Nanobody edits against a Spirochaetia thioesterase

Target, a thioesterase from Spirochaetia: MSAQEKNKLSRIPLRRLAYRIEQKVAWSDLDAFAHVNHTRYPVYFENARTEFFSEMKVWNTEHIQPTGPVVHELSVQFRSQVRFPATLEVTIGITALGSRKFEMICTMWNENDCVCTAHGEFLWIHFERGLPVRLPAELVDALKPYQVVEK

Starting nanobody binder, numbered sequentially along its chain: ELQLVESGGGLVQAGGSLTVSCAASGRTENIKAMGWSRQAPGKERELVAGIKNTGDTYYADSVKGRFTISRDNAKNTLYLQMNSLKPEDTAMYYCAASEVYRSGRTKLEDYDYWGQGTQVTVSG

Predicted structure:
């Protein structure tokens, strides 16, 4: 793991962040050893940020949208195993707001156990043109209250 | 520190209307959800209505269509307009707030800040 990747993951606070959703673990999420397959944690992060955009009314998939978020970079640290049944609390905070990109961190919890952390860098893309565009003002306004200040 | 103070309770006849209010002060910019709960004598406290910083609202089945929650962010005041009141609506009504946004309905245990309550009594 590069020094840059270690710095991103080591900076994630091990606490619940201000935007939170519940994520039920599905039976089909398990691997052959009866633990949540590591490939499911990025999906849990995607579910949370997609719900964030929908609930903040800044983007959704119900209608064709000309612009929207695209993952540019994703880093994930798997911390603890999760068994069935479980309901995780998936929490998100904003760590950077640029003109055409933003960054999120995610912490995922099985009760008091932080089972996964993640960092994502996202571009706002005009889908037909394939180019980054400025973040919409309503998105920036929705993201600001969820910015995380490192201690 | 965030503080919540309810007002507007009182005695009203069945079928009547009443508005209760909750003034928030302190760290009001951190509020992600507010709500009203009630507790009748001998009963458990129950959530009645909630509103999120997104404007989304939620109601208990027992009050849907009769009660309306709203929030005036400029005045930091939460309202509950109660219409078609019934004797079973008699309770102490409590204002609540959370500094955490949760998807779905905010549960009773998710509220961190509570007011002292205002009594609503429905006669007849």
């Amino acid at each position: 793991m590069s020094a840059q990747e270690k710095n991103k993951l080591s900076r994630i606070p091990l606490r619940r962040l201000a935007y939170r959703i519940e994520q039920k673990v599905a039976w089909s999420d398990l691997d052959a050893f009866a633990h949540v397959n590591h490939t499911r944690y990025p999906v849990y992060f995607e579910n949370a940020r997609t719900e964030f955009f929908s609930e903040m009314k800044v983007w959704n998939t119900e209608h064709i949208q000309p612009t929207g978020p695209v993952v540019h970079e994703l880093s994930v640290q798997f911390r603890s195993q999760v068994r069935f049944p479980a309901t995780l609390e998936v929490t998100i905070g904003i760590t950077a707001l640029g003109s055409r990109k933003f960054e999120m961190i995610c912490t995922m919890w099985n009760e008091n156990d932080c089972v996964c952390t993640a960092h994502g860098e996202f571009l706002w893309i005009h889908f037909e043109r394939g180019l980054p565009v400025r973040l919409p003002a309503e998105l920036v306004d929705a993201l600001k209250p969820y910015q995380v200040v490192e201690k | 520190e965030l503080q919540l103070v309810e007002s507007g309770g009182g005695l009203v006849q069945a079928g009547g209307s009443l508005t209760v209010s909750c003034a928030a002060s302190g760290r009001t910019e951190n509020i992600k959800a507010m709500g009203w709960s009630r507790q009748a004598p001998g009963k458990e406290r129950e959530l009645v209505a909630g509103i999120k910083n997104t404007g989304d609202t939620y109601y208990a089945d027992s009050v849907k269509g009769r009660f309306t929650i709203s929030r005036d962010n400029a005045k930091n005041t939460l309202y509950l307009q109660m219409n078609s009141l019934k004797p079973e609506d008699t309770a102490m009504y409590y204002c609540a707030a959370s500094e955490v946004y949760r998807s779905g309905r905010t549960k009773l245990e998710d509220y961190d800040y509570w007011g002292q309550g205002t009594q609503v009594t429905v006669s007849g």

All structures and binding effects here are computed predictions, not experimental findings.

1. Q: What do N53F and Y101P do to complex formation? A: It is predicted to be strongly disfavoured, so the starting design remains the incumbent. There, binder Asn53 hydrogen-bonds to target Tyr146. Binder Tyr101 pairs its backbone with target Ala18 and Arg20, lies against Tyr19, Glu55, Met56 and Tyr146, and hydrogen-bonds to Glu55. The variant cannot be placed reliably. Proline lacks both the aromatic ring and a backbone NH, which may contribute.

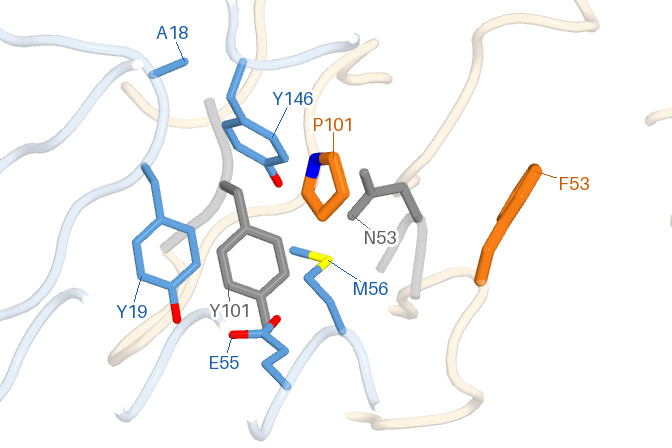
Y101P and N53F, with old side chains in gray, new ones in orange, and target Ala18, Tyr19, Glu55, Met56 and Tyr146 in blue. Each close-up shows one of several predicted models, with close polar atoms joined by dashes; the discussion ignores those that don't recur across predictions.

2. Q: How is binding affected by T54I and Y101K? A: Very negatively, the prediction says. Binder Thr54 touches target Met56 in the incumbent, but the variant's position is uncertain. Lysine could in principle pair with target Glu55, yet probably cannot replace the broad surface of the tyrosine ring.

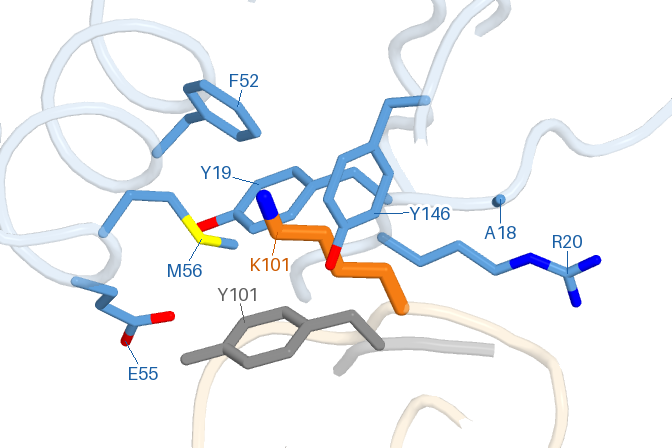
Y101K laid onto the incumbent's pose, near target Tyr19, Phe52, Glu55, Met56 and Tyr146.

3. Q: Should I expect Y101N and S103R to leave binding intact, or change it? A: Expect a large change for the worse. Binder Tyr101 and Ser103 both make backbone hydrogen bonds with target Arg20, and no dependable arrangement emerges after the edits. Both replacements can still offer those bonds, so the missing ring is a plausible cause.

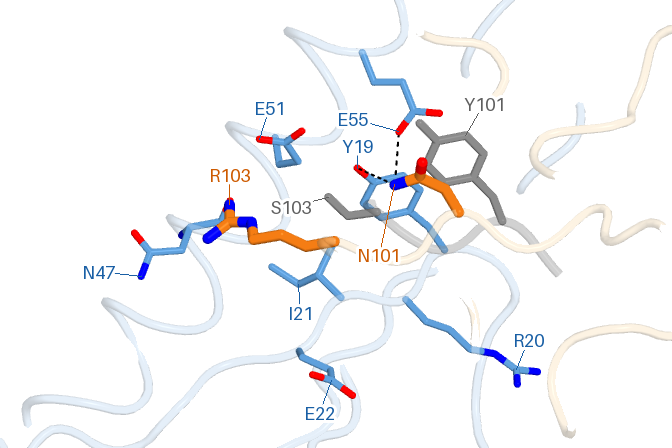
Y101N and S103R beside target Tyr19, Arg20, Ile21, Glu51 and Glu55.

4. Q: If I order the V100T, S103D variant, will it bind better or worse than the incumbent? A: Far worse; predicted binding drops steeply. Binder Val100 rests against target Arg20, whose backbone pairs with binder Ser103. The new contacts are unresolved. Threonine makes a nonpolar contact more polar, and aspartate may be repelled by target Glu51 and Glu55, but either edit could be responsible.

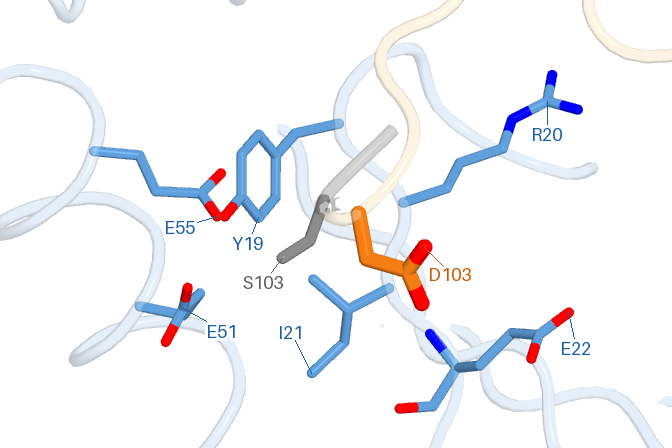
S103D laid onto the incumbent's pose, near target Arg20, Ile21, Glu51 and Glu55.

5. Q: What do T54S and S103F do to affinity? A: They leave predicted affinity about unchanged, and the incumbent stays. The binder sits differently, however. Its Ser54 loses threonine's contact with target Met56. Its Phe103 leaves target Arg20 to meet Pro13, Thr95, Val148, Val149 and Glu150, pairing backbones with Thr95. This says little about phenylalanine at the original site.

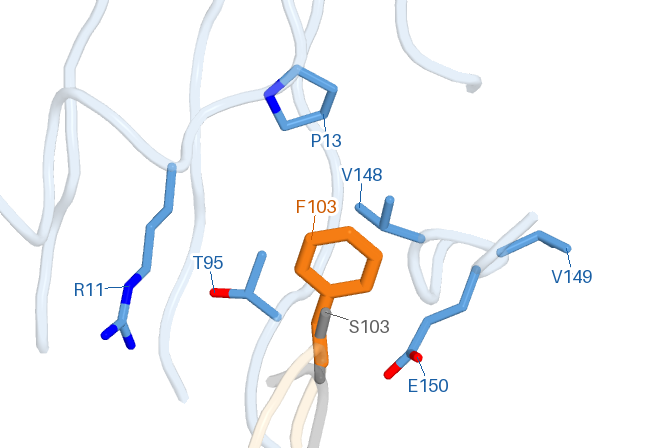
S103F with the old binder laid onto the new pose, near target Pro13, Thr95, Val148, Val149 and Glu150.

6. Q: How does complex formation respond to T54V and Y101N? A: It is predicted to be heavily disfavoured, with no trustworthy placement. Valine resembles the threonine that touched target Met56 in shape, whereas asparagine is much smaller than the ring that met target Tyr19, Met56 and Tyr146. Suspicion again falls on binder position 101.

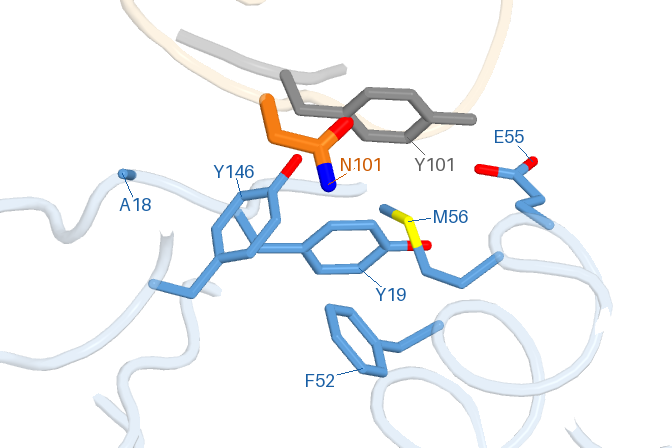
Y101N laid onto the incumbent's pose, among target Tyr19, Phe52, Glu55, Met56 and Tyr146.

7. Q: How is binding affected by N53F, D56S, K107E and D112A? A: Negatively, as modelled, and the bound position becomes uncertain. Phenylalanine cannot repeat binder Asn53's hydrogen bond to target Tyr146 through its side chain, and serine cannot keep binder Asp56's salt bridge with target Lys57. Binder Lys107 and Asp112 have no lasting contacts in the incumbent, though their edits may also matter.

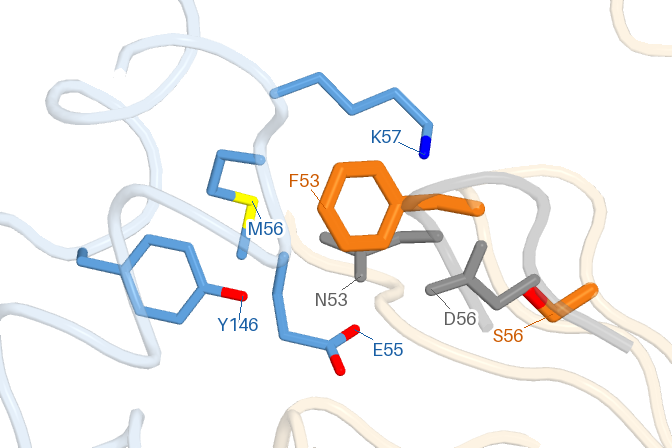
N53F and D56S beside target Glu55, Met56, Lys57 and Tyr146.

8. Q: Should I expect N53H, Y101H, R102K and S103I to preserve binding or change it? A: Change it, much for the worse, by prediction. The edits span the binder's hydrogen bond to target Tyr146 and its backbone pairing with target Ala18 and Arg20. They also replace binder Arg102, which salt-bridges target Glu89 while close to the like-charged target Arg20. With no reliable structure, their effects cannot be separated.

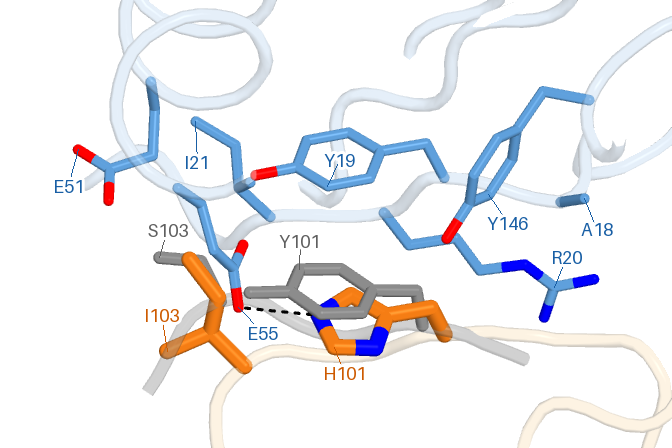
Y101H and S103I among target Tyr19, Arg20, Ile21, Glu55 and Tyr146.

9. Q: Would a T54Q, Y101Q variant bind better or worse than the incumbent? A: Much worse, in the computation. The original residues both touch target Met56, and where the glutamines would sit is unclear. Every replacement of binder Tyr101 so far accompanies a large loss, suggesting that the site favours tyrosine, although it is never edited alone.

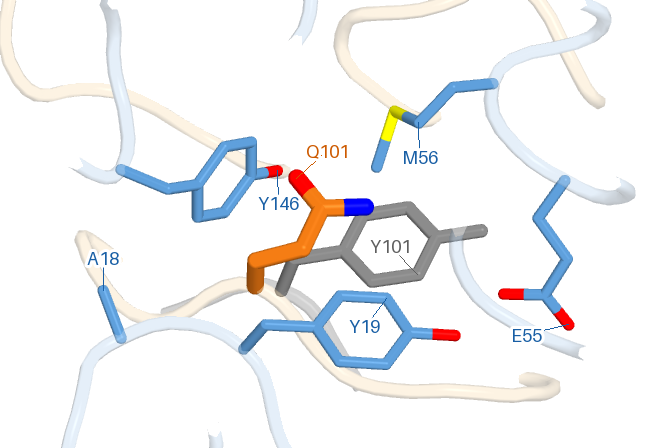
Y101Q laid onto the incumbent's pose, near target Ala18, Tyr19, Glu55, Met56 and Tyr146.

10. Q: What happens to affinity with V100W and G104Y? A: Predicted affinity falls sharply. In the incumbent, binder Val100 leans on target Arg20 and binder Gly104 only grazes target Glu55. The variant finds no convincing fit. Two large rings may crowd the interface, and losing glycine's flexibility may distort the CDR3 loop.

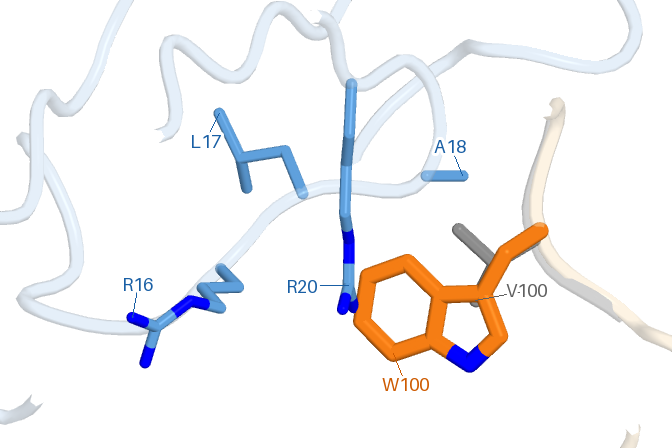
V100W laid onto the incumbent's pose, beside target Arg16, Leu17, Ala18 and Arg20.

11. Q: What do T54W and Y58D do to complex formation? A: It is predicted to be strongly favoured, and this design becomes the incumbent. Binder Trp54 contacts target Met56 as threonine did, while binder position 58 has no persistent contact before or after. Binder Tyr101 loses its hydrogen bond to target Glu55. The indole may cover methionine more fully, but the contacts do not explain so large a gain.

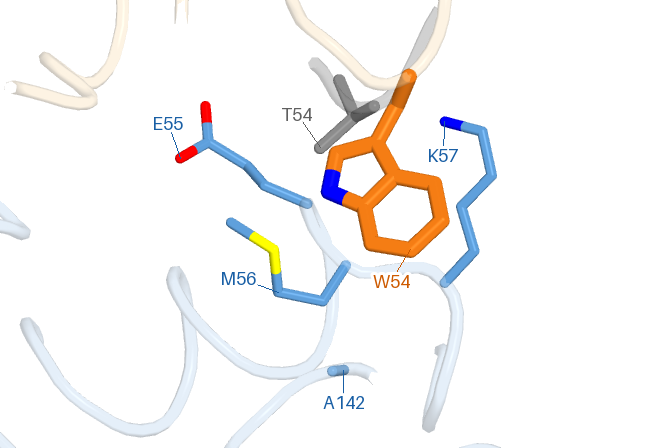
T54W beside target Glu55, Met56, Lys57 and Ala142.

12. Q: How is binding affected by N53H and S103R? A: Positively, as predicted, and both edits carry forward. Binder Asn53 has no stable contact in the incumbent, whereas His53 meets target Pro145 and Tyr146 and hydrogen-bonds to the latter. Binder Arg103 keeps serine's backbone pairing with target Arg20 and contact with Ile21, trading a hydrogen bond to Glu55 for a salt bridge with Glu51. Binder Trp54 also gains target Phe52, Glu55 and Tyr146, while binder Tyr101 loses target Met56. Both edits appeared earlier in poor designs lacking Tyr101, which suggests they were not the main problem.

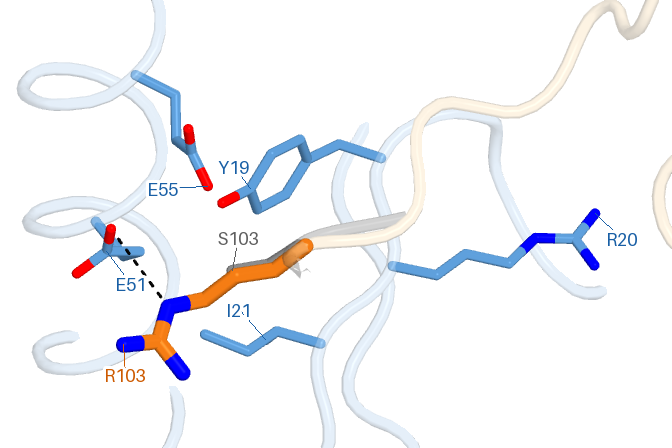
S103R beside target Tyr19, Arg20, Ile21, Glu51 and Glu55.

13. Q: Should I expect D56Y and R103N to leave binding intact? A: No, expect it to become far weaker. Binder Asp56 salt-bridges target Lys57, despite lying near the like-charged target Glu55, and binder Arg103 salt-bridges target Glu51. Neutral replacements can form neither bridge, which may be why the variant has no well-defined bound position.

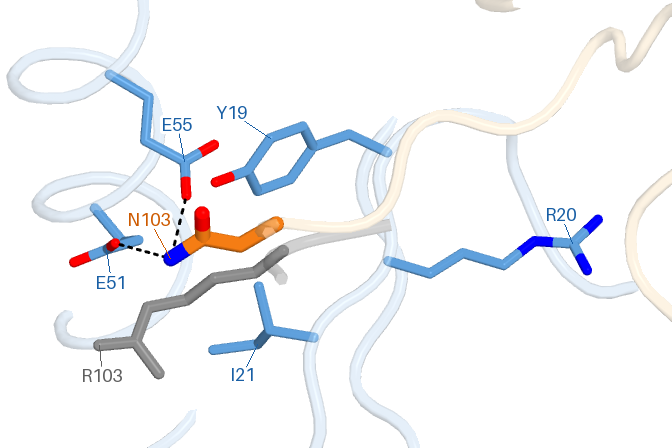
R103N near target Tyr19, Arg20, Ile21, Glu51 and Glu55.

14. Q: If I order the V100I, D112A variant, will it bind better or worse? A: Better; predicted binding improves, making this the incumbent. Binder Ile100 lies against target Arg20 as valine did, and binder position 112 stays without a regular partner. Isoleucine's extra carbon may cover more of arginine's nonpolar stem, but the contact partners are unchanged and neither edit can take sole credit.

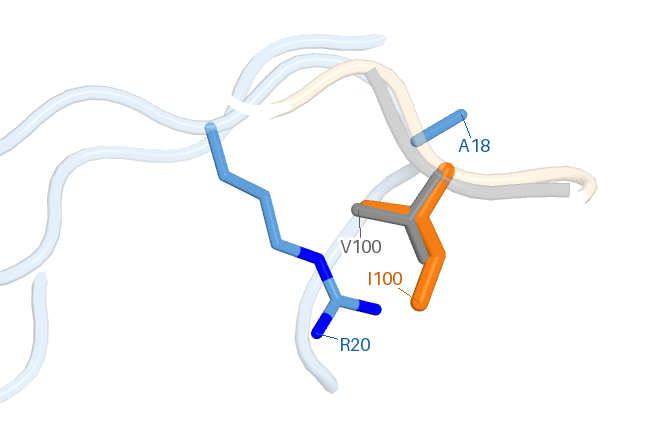
V100I beside target Ala18 and Arg20.

15. Q: What do K32I, W54Y, Y101K and R103F do to affinity? A: They lower predicted affinity greatly. In the incumbent, binder Lys32 touches target Pro145 and Tyr146 and hydrogen-bonds to the proline's backbone, while binder Trp54 spans target Phe52, Glu55, Met56, Ala142 and Tyr146. The variant, which cannot be positioned with confidence, also gives up the Tyr101 ring and the bridge to target Glu51. The loss fits the pattern at binder position 101, but any edit could contribute.

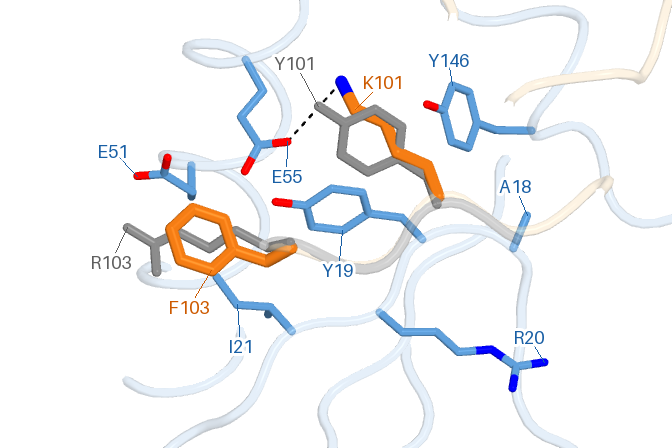
Y101K and R103F among target Tyr19, Arg20, Ile21, Glu51, Glu55 and Tyr146.

16. Q: How does complex formation respond to K32L, W54T, R103S and T106Q? A: It is predicted to be favoured, and all four edits carry forward. Binder Leu32 keeps only target Tyr146, and binder Thr54 only target Met56. Binder Ser103 retains target Arg20 and Ile21, swapping the Glu51 bridge for a hydrogen bond to Glu55. Binder position 106 still makes no consistent contact. Elsewhere, binder Tyr101 regains target Met56, binder Lys107 forms a salt bridge with target Glu22, and binder Asp56 is no longer close to target Glu55. The smaller side chains may let the loops settle better, outweighing the lost contacts.

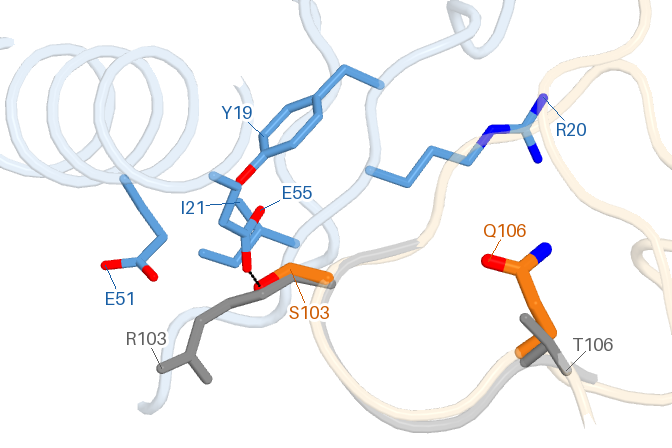
R103S and T106Q with target Tyr19, Arg20, Ile21, Glu51 and Glu55.

17. Q: How is binding affected by T54D and S103K? A: Negatively, in the prediction, so the incumbent stays. Binder Lys103 keeps target Arg20 and Ile21 and bridges both Glu51 and Glu55. However, binder Asp54 only brushes target Glu55 and Met56, where threonine rested against Met56, and binder Asp56 again approaches target Glu55. Poorer packing and repulsion around CDR2 may outweigh the new bridges.

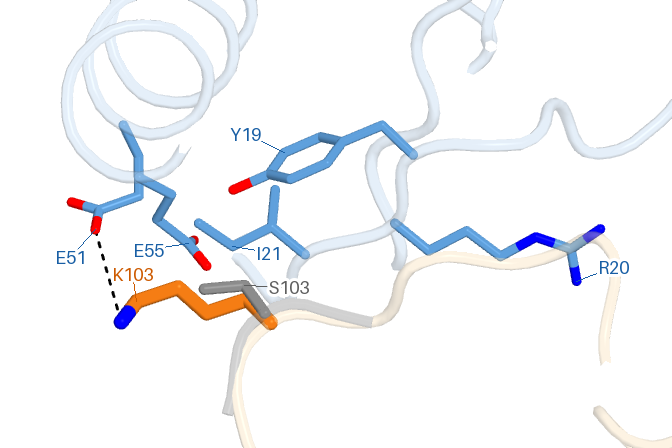
S103K beside target Tyr19, Arg20, Ile21, Glu51 and Glu55.

18. Q: Should I expect T54H and S103I to leave binding intact, or change it? A: Expect a change for the worse, so neither is kept. Binder His54 retains target Met56 and adds a hydrogen bond to the backbone of Glu55. Binder Ile103 still pairs with target Arg20 and touches Tyr19, Ile21, Glu51 and Glu55, but loses serine's hydrogen bond to Glu55. A nonpolar group against acids may be costly, as may binder Asp56's renewed closeness to target Glu55.

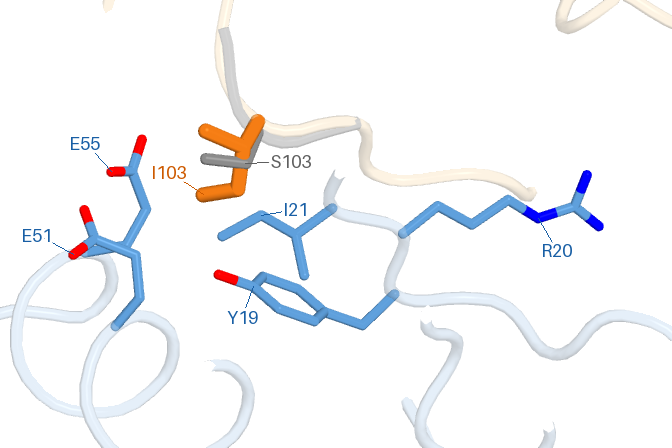
S103I near target Tyr19, Arg20, Ile21, Glu51 and Glu55.

The best overall is design 16, predicted to bind far better than the start, with a confidently modelled interface. It carries K32L, N53H, Y58D, V100I, T106Q and D112A, with positions 54 and 103 back at their starting residues.

Final sequence: ELQLVESGGGLVQAGGSLTVSCAASGRTENILAMGWSRQAPGKERELVAGIKHTGDTDYADSVKGRFTISRDNAKNTLYLQMNSLKPEDTAMYYCAASEIYRSGRQKLEDYAYWGQGTQVTVSG

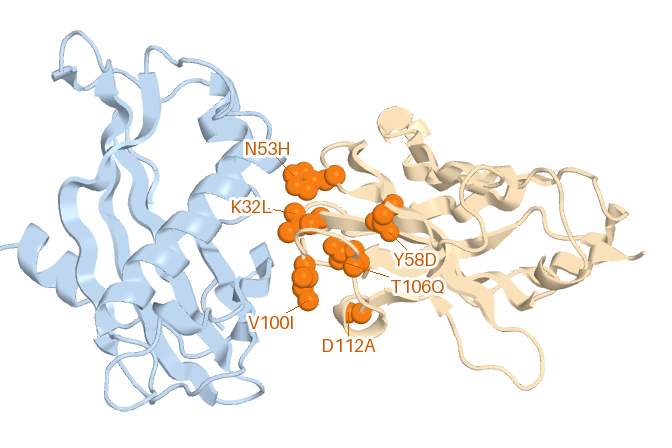
The whole final complex, with the target pale blue, the binder pale orange and side chains that differ from the start as orange spheres.

The predictions favour a binder whose CDR3 pairs its backbone with target Ala18 and Arg20 through positions 101 and 103. Binder Tyr101 appears central, setting its ring among target Tyr19, Glu55, Met56 and Tyr146. Around it, they favour a medium-sized nonpolar residue at 100, serine or arginine at 103 to engage target Glu55 or Glu51, and positive residues at 102 and 107 facing target Glu89 and Glu22.

In the other loops, the favoured design places Leu32 and the hydrogen-bonding His53 against target Tyr146, and Asp56 opposite target Lys57. Binder position 54 covers target Met56 with threonine or tryptophan, depending on the accompanying edits.

The predictions argue against replacing binder Tyr101 or Asp56, putting aspartate at 54 or 103, putting isoleucine at 103, or adding bulky rings at 100 and 104 together. Because every design combines edits, each of these preferences is an inference.